# Substitutions in a minibinder against a DUF4398 protein

The target, a DUF4398 domain-containing protein from unclassified Deltaproteobacteria: MSVEGHRPFHVYWGGALLVVLLLSCTTQRETARGPAGPSTPEEQVAAVKEAVEKAIVAETWPRAEAGLDALRLIEPDVDAHQTRLRWVKRRRAVAEVFQEVEGLLESGAWLAARTRLETLKDRELDPEDEVERERLLLRVEEVKAPEW

The starting binder, 70 residues long: MKEIIKKFIERSPDGESFYEDFKELYKEANMSKDELILFIYLVVVELDKGVEDPEEIAEKVAEKLEEARR

Predicted complex (target, then binder):
Amino acid sequence: MSVEGHRPFHVYWGGALLVVLLLSCTTQRETARGPAGPSTPEEQVAAVKEAVEKAIVAETWPRAEAGLDALRLIEPDVDAHQTRLRWVKRRRAVAEVFQEVEGLLESGAWLAARTRLETLKDRELDPEDEVERERLLLRVEEVKAPEW
Amino acid sequence: MKEIIKKFIERSPDGESFYEDFKELYKEANMSKDELILFIYLVVVELDKGVEDPEEIAEKVAEKLEEARR
């Protein structure tokens, strides 16, 4: 509420701002759908799908898995949900191995850590998981033979 | 309703039966499909807020489901 709010010619410039705001609203961005949440079943399903995508990007695999299981129940005719679920389950299982290995390495149990990492040799790993497996194998060698 | 939701959430750590636990809840609660969708959405909302305690999630979701049924 500034003094400019009383000037008629600001209404004219306000029209130009309205056009920009309408274009912004049509593209739907950070201000769309605040905390009020979706009201229809269709909007609720879309929100669940978005949450799954966010979980995958953030690599929160248990959340992604739960969301995909829910989508299989809601949309049983969409085969893609099962395919994505299998992939998420593989990523989750690998992440759990890495977590276990990190704990073993922190406790100095390098042989158990190496053995656990070797169980992944028979799996098809995503590129990011291959890099992490190699990184952890290097840490095994560091823990095994610390600086003399 | 709250007991059913809590029981379901506490079983989720097994992982392998998560899909079957959803189906079991659907049958035991005599839910419509729209109610099931709402339930799943509400669980997702609580998880997105950072709530990790299954009992707390169940309490909050049950409250909102009961409100929606009124």
């Amino acid at each position: 509420m500034s003094v400019e709010g009383h000037r008629p010619f600001h209404v004219y410039w306000g029209g130009a701002l309205l056009v920009v705001l309408l274009l912004s609203c049509t593209t739907q961005r950070e201000t769309a759908r605040g905390p009020a949440g979706p009201s229809t079943p269709e909007e609720q399903v879309a929100a669940v799908k978005e949450a799954v995508e966010k979980a995958i990007v953030a690599e929160t695999w248990p959340r992604a898995e739960a969301g995909l299981d829910a989508l299989r129940l809601i949309e049983p005719d969409v085969d893609a949900h099962q395919t994505r679920l299998r992939w998420v389950k593989r990523r989750r299982a690998v992440a759990e191995v890495f977590q276990e290995v990190e704990g073993l390495l922190e406790s100095g149990a390098w042989l158990a850590a190496r053995t656990r990492l070797e169980t992944l040799k028979d799996r098809e790993l995503d590129p990011e998981d291959e890099v992490e497996r190699e990184r952890l194998l290097l840490r095994v060698e560091e823990v095994k033979a610390p600086e003399w | 309703m709250k007991e059913i939701i809590k029981k379901f959430i506490e079983r989720s750590p097994d992982g392998e039966s998560f899909y079957e636990d959803f189906k079991e809840l659907y049958k035991e609660a005599n839910m419509s499909k729209d109610e099931l969708i709402l339930f799943i959405y509400l669980v997702v909302v609580e998880l997105d807020k950072g709530v990790e305690d299954p009992e707390e999630i169940a309490e909050k979701v049950a409250e909102k489901l009961e409100e929606a049924r009124r």

The site was mostly helical. One side presented the target's Pro38, Pro41, Gln44, Val45, Ala47 and Val48; the other mixed its nonpolar Ala66, Ala70, Leu73 and Ile74 with charged Arg63, Asp69 and Arg72. The binder approached mainly through its second and third helices.

All structures and binding effects here were computed rather than measured, and may be mistaken. Each mutant was compared with the parent, meaning the best design up to that point.

## 1. L47W and E52D

This pair was predicted to improve binding. Binder Leu47 had made a backbone hydrogen bond to target Arg63; tryptophan packed against that arginine instead. Binder Glu52 had lacked a steady partner, whereas the shorter Asp52 formed a salt bridge with Arg63. Arginine suits both an aromatic neighbour and an acidic one, so either substitution may have helped. The pose shifted, bringing binder Val44 against target Ala51, and this mutant became the parent.

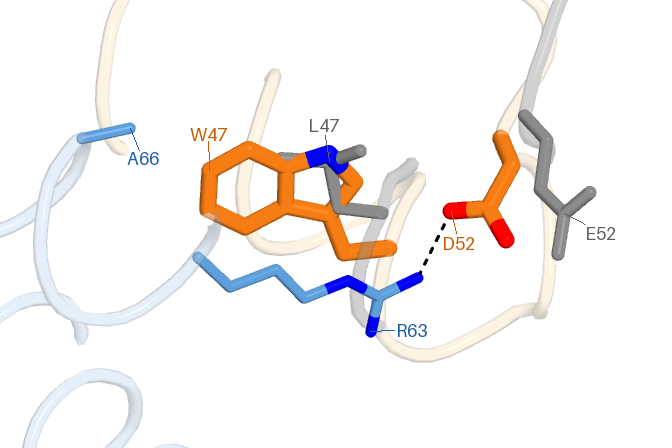
L47W and E52D beside target Arg63 and Ala66, with old side chains in gray, new ones in orange and target residues in blue. These views use one predicted model apiece and draw its polar contacts as dashes; some don't hold up in repeat predictions, and the text doesn't count them.

## 2. R11F, S12A, K33M and D34T

Predicted affinity stayed about level, and the parent was retained. In a shifted pose, binder Phe11 gained packing on target Ala66, while Ala12, like the serine before it, only grazed target Arg92. Binder Met33 still lay against target Ile74 but lacked lysine's hydrogen bond to its backbone, and Thr34 loosened the contact with target Pro41. Gains and losses may have cancelled.

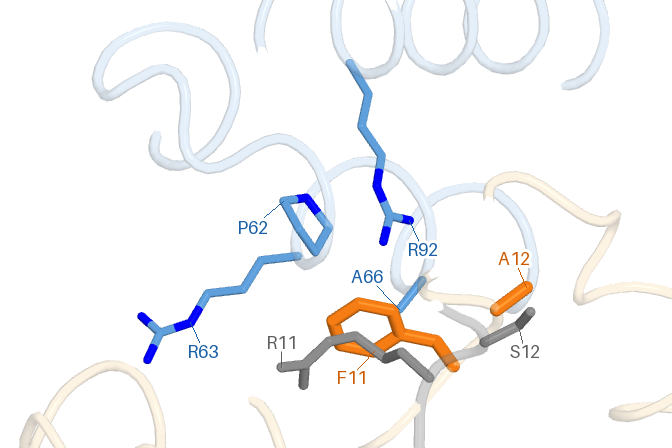
R11F and S12A near target Pro62, Arg63, Ala66 and Arg92.

## 3. R11Y and Y41L

The mutant was predicted to bind far worse, and no reliable complex emerged. Binder Arg11 had no steady contact to lose, but Tyr41 had covered target Pro38, Gln44 and Ala47. Leucine lacks that ring's reach and flat face, making Y41L the likelier cause, although it was not tested alone.

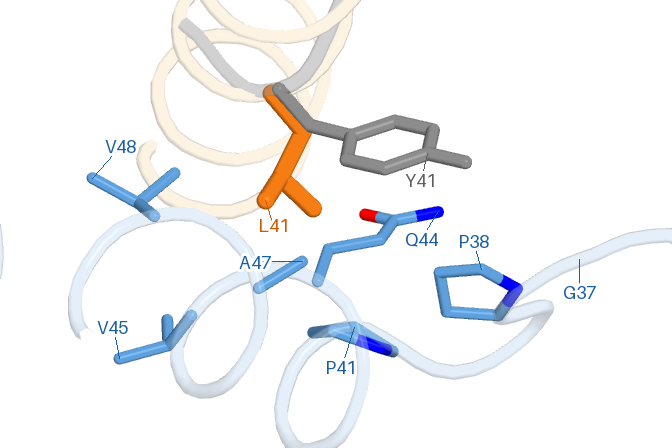
Y41L, overlaid on the parent's pose, near target Pro38, Gln44 and Ala47.

## 4. G15M and I37L

Predicted affinity fell steeply, leaving the pose uncertain. Binder Ile37 had nestled among target Pro41, Gln44, Val45 and Ile74; leucine is the same size but branches differently and may have fitted poorly. Binder Gly15 sat in a loop skimming target Glu65, Lys89 and Arg92, where adding a side chain could also have been disruptive.

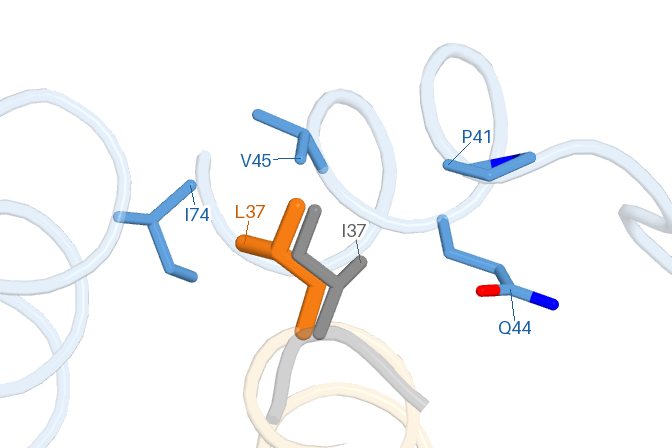
I37L, overlaid on the parent's pose, among target Pro41, Gln44, Val45 and Ile74.

## 5. G15N, K23R, I37F and Y41V

Together these were predicted to impair binding severely, and the binder found no dependable placement. It gave up Gly15, Ile37 and Tyr41 again, along with Lys23, which had rested on target Leu73. Phenylalanine may have crowded the space that isoleucine filled, while valine was probably too short to replace tyrosine.

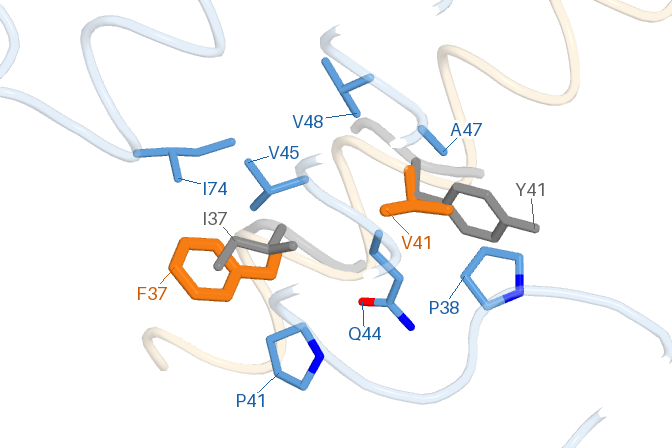
I37F and Y41V, overlaid on the parent's pose, near target Pro38, Pro41, Gln44 and Ile74.

## 6. P13E, S17E, K33L and D34I

This mutant was far inferior by the score and had no trustworthy pose. In the parent, binder Pro13 had brushed target Arg92, Ser17 had hydrogen-bonded to target Asp69, and Lys33 and Asp34 had met target Ile74 and Pro41. Leucine cannot supply lysine's hydrogen bond, but mutant 2 had tolerated that loss, so it seemed an incomplete explanation.

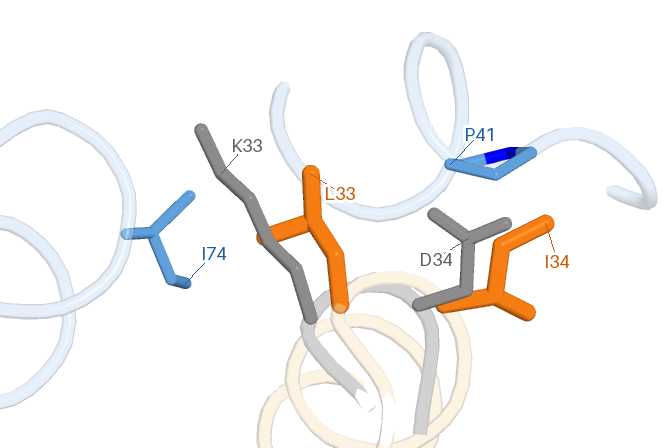
K33L and D34I, overlaid on the parent's pose, beside target Ile74 and Pro41.

## 7. S17A and K33N

These substitutions were predicted to diminish binding sharply, with no convincing complex. Alanine removed the binder hydroxyl that bonded to target Asp69. Asparagine is shorter and more polar than the stem of lysine or methionine, both of which had packed on target Ile74. Weakening two separate contacts at once may have been too much.

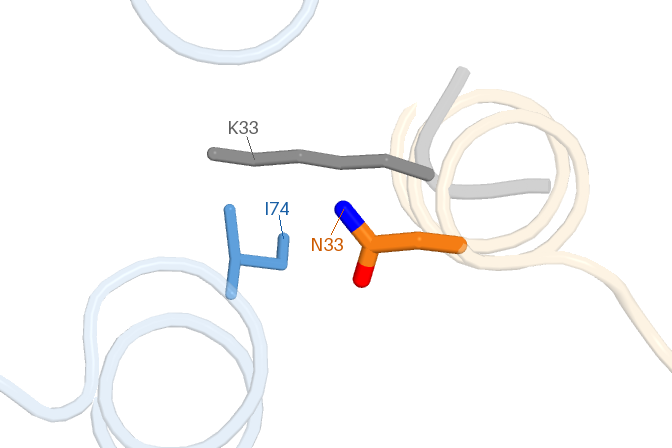
K33N beside target Ile74.

## 8. E16D, D34Y, L36E and L38Y

Binding was predicted to be much worse, and the pose was unresolved. Binder Glu16 and Leu38 had only skimmed target Glu65 and Gln44, while Asp34 had packed on target Pro41. The most plausible culprit was L36E, which put a charge where binder leucine had lain against the hydrophobic target residues Leu73 and Ile74.

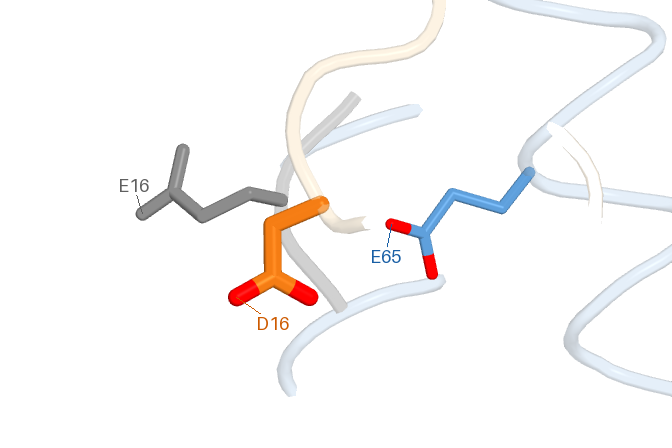
E16D, overlaid on the parent's pose, near target Glu65.

## 9. F18V and L36F

Predicted affinity rose markedly. Binder Phe36 kept leucine's contacts with target Leu73 and Ile74 and also reached target Ala70, suggesting that the broader ring covered this nonpolar patch better. As the pose shifted, binder Val18 packed on target Asp69, which Phe18 had scarcely reached in the parent. Both substitutions were carried forward, their separate shares unknown.

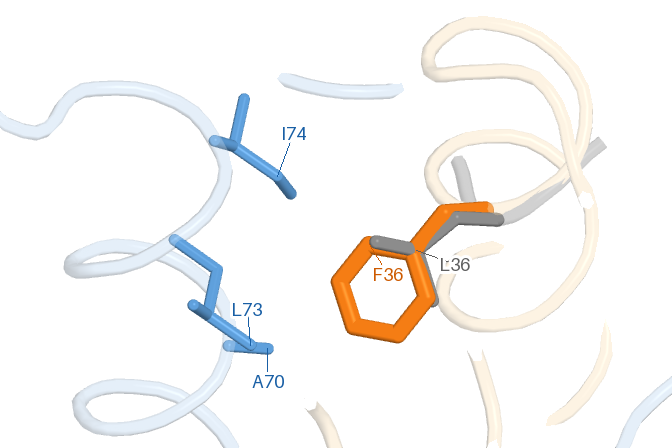
L36F against target Ala70, Leu73 and Ile74, with the old binder overlaid on the new pose.

## 10. P13E, Y19F, V43T and V51I

The combination was predicted to impair binding. Binder Phe19 preserved tyrosine's packing on target Asp69, Arg72 and Leu73 and added a backbone hydrogen bond to Asp69. Binder Glu13 and Ile51 made only glancing contacts, and Thr43 none that lasted. With the pose shifted, binder Val18 gained target Ala66 while binder Val44 lost target Val48. This exchange did not clearly explain the decline.

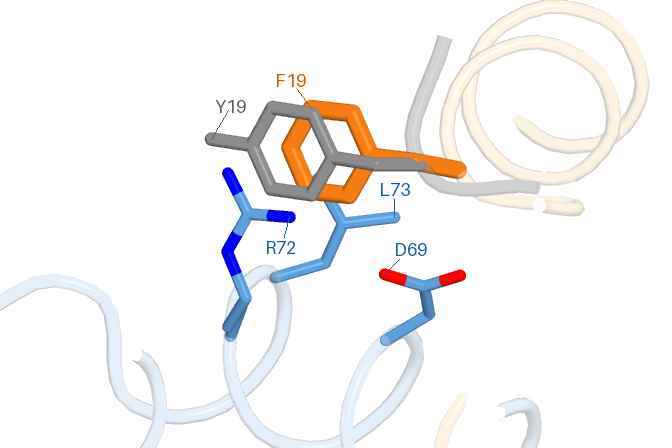
Y19F beside target Asp69, Arg72 and Leu73.

## 11. S12N, K33N, E46A and P54L

This mutant was predicted to bind far worse and yielded no credible pose. Of the four binder residues replaced, only Lys33 had steadily engaged the target, at Ile74. A second setback involving K33N cast suspicion on asparagine there, though the other substitutions could have disturbed the binder's fold.

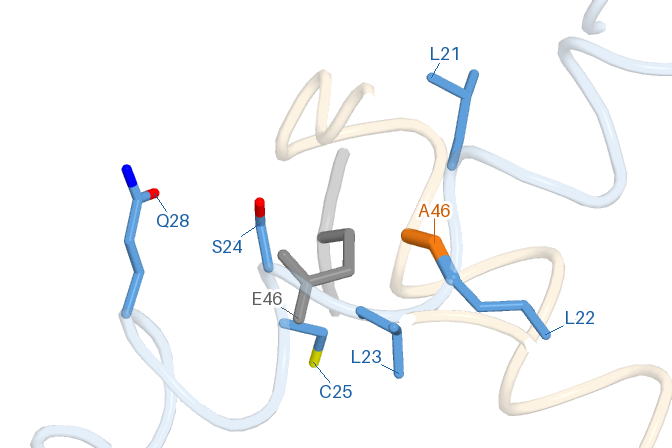
E46A with target Leu21, Leu22, Leu23 and Cys25.

## 12. V51T, D53E, P54M and I57E

Predicted affinity dropped a long way, and the binder adopted a different pose. None of these binder positions held a steady contact before or after, and only Val51 had grazed target Arg63. Contacts therefore explained little; the substitutions may have unsettled the fourth helix and the preceding loop, which carried Asp52.

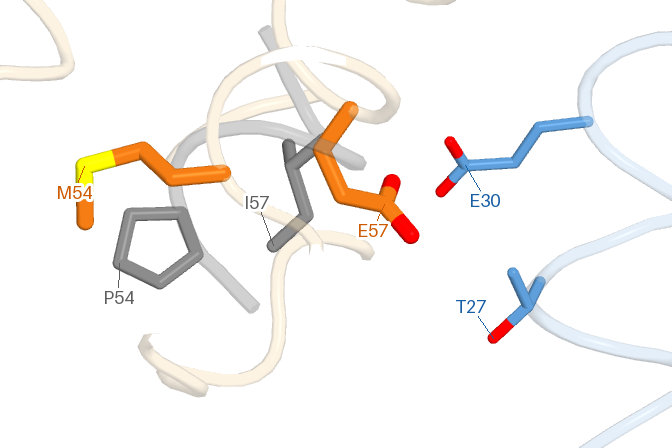
P54M and I57E with target Thr27 and Glu30, the old binder overlaid on the new pose.

## 13. S12A, P13Q, D14A and F22L

These four were predicted to boost binding, giving a new parent. Binder Leu22 kept phenylalanine's contacts with target Asp69 and Ala70 but lost Leu73. Binder Ala12 and Gln13 now brushed target Pro62, and Ala14 brushed target Arg92.

The benefit may have come from the accompanying shift in pose. Binder Gly15 and Trp47 gained backbone hydrogen bonds to target Arg92 and Arg63, respectively, and Val18 packed on target Ala66, although Phe36 slipped off target Ala70.

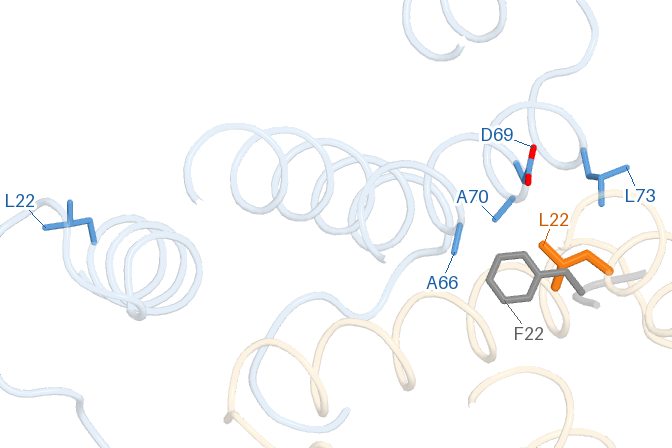
F22L near target Ala66, Asp69, Ala70 and Leu73.

## 14. F36Y, I37A, W47L and D48E

By the score this mutant was greatly inferior, and its placement was unreliable. On the binder, Tyr36 brought a hydroxyl to the nonpolar patch at target Leu73 and Ile74, while Ala37 removed most of a side chain that had touched four target residues. Leu47 gave up the ring on target Arg63, and Glu48 lengthened the acid paired with target Lys54. Any of these could have contributed.

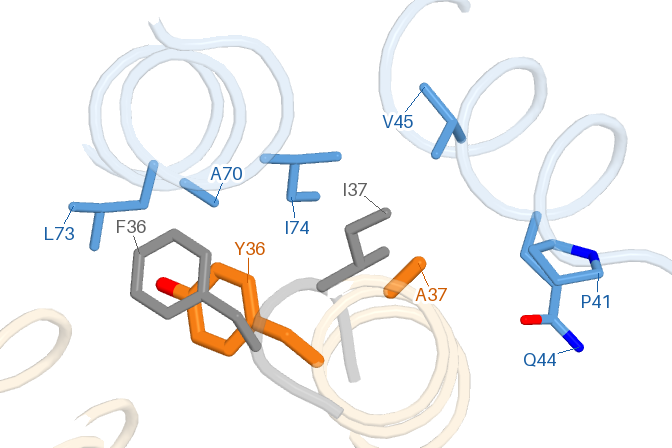
I37A and F36Y near target Pro41, Val45, Leu73 and Ile74.

## 15. S17D, Y26K, I40A and V44S

The mutant was predicted to bind better and replaced the parent, although the substituted residues offered no obvious reason. Binder Ala40 and Ser44 thinned the packing on target Val48, Ala51 and Ala70, and Lys26 made no steady contact. Binder Asp17 placed a like charge near target Asp69, to which Val18 lost a backbone hydrogen bond.

However, binder Phe36 regained target Ala70 and Trp47 reached target Ala66. Smaller neighbours may have let these rings settle closer.

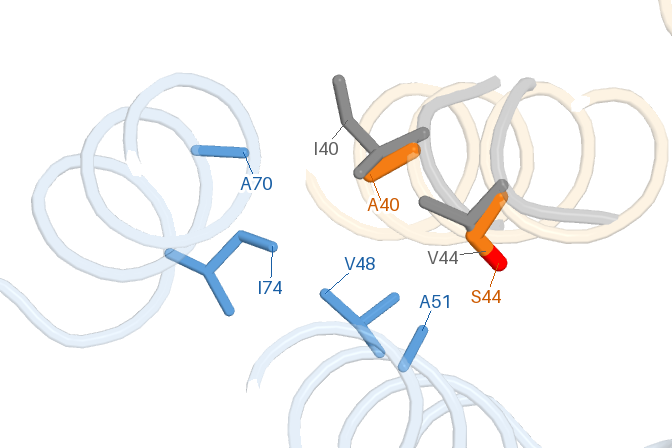
I40A and V44S facing target Val48, Ala51, Ala70 and Ile74.

## 16. A12S, D34Y, F36I and V51M

Predicted affinity fell. Binder Ile36 held only target Ile74, whereas phenylalanine had also covered Ala70 and Leu73. Binder Tyr34 still met target Pro41, and Ser12 and Met51 changed little. Binder Ile37 and Ala40 gained target Val48, and Leu38 gained target Gln44. These gains apparently did not offset the smaller footprint at position 36 and other losses: Lys33's hydrogen bond, Ile37's contact with target Pro41 and Tyr41's with target Gln44.

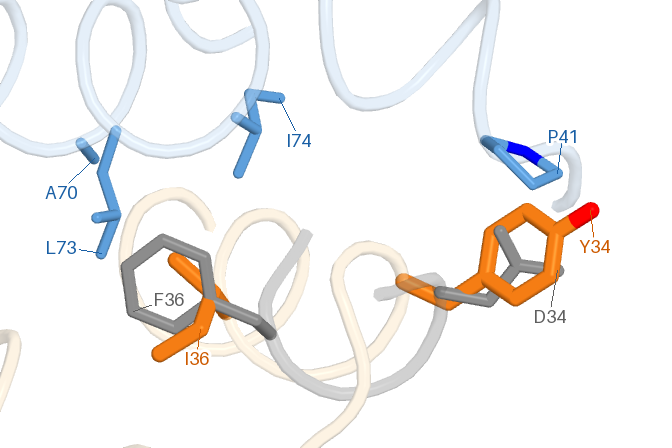
F36I and D34Y near target Pro41, Ala70, Leu73 and Ile74.

## The final design and what the predictions favor

Mutant 15 was the best overall, combining the substitutions of mutants 1, 9, 13 and 15. It had a confidently modelled interface and was predicted to bind far better than the starting design.

Its sequence: MKEIIKKFIERAQAGEDVYEDLKELKKEANMSKDEFILFAYLVSVEWDKGVDDPEEIAEKVAEKLEEARR

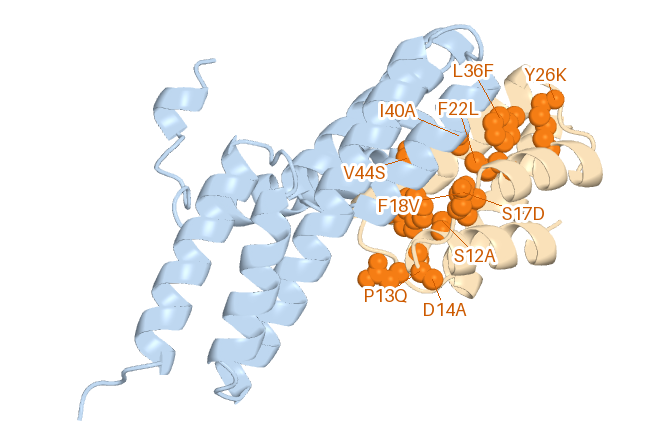
The final complex, with the target pale blue, the binder pale orange and side chains that differ from the start as orange spheres.

Because substitutions always came in groups, preferences at single positions remain inferences. The predictions favored a hydrophobic centre: binder Phe36 across target Ala70, Leu73 and Ile74, Ile37 between target Pro41, Val45 and Ile74, and Tyr41 over target Pro38, Gln44 and Ala47. Binder Val18, Tyr19, Leu22 and Lys23 extended the packing along the target helix from Ala66 to Leu73.

At the edges, they favored a long side chain at binder position 33 against target Ile74, Trp47 and Asp52 around target Arg63, and an acid at binder position 48 facing target Lys54. Binder Gly15 offered its backbone to target Arg92. Small residues were accommodated at binder positions 40 and 44, so more bulk was not always preferred.

The predictions argued against replacing binder Gly15, Ile37 or Tyr41, putting asparagine at 33, introducing a charge or hydroxyl at 36 or shrinking its ring, and extensively altering the start of the fourth helix.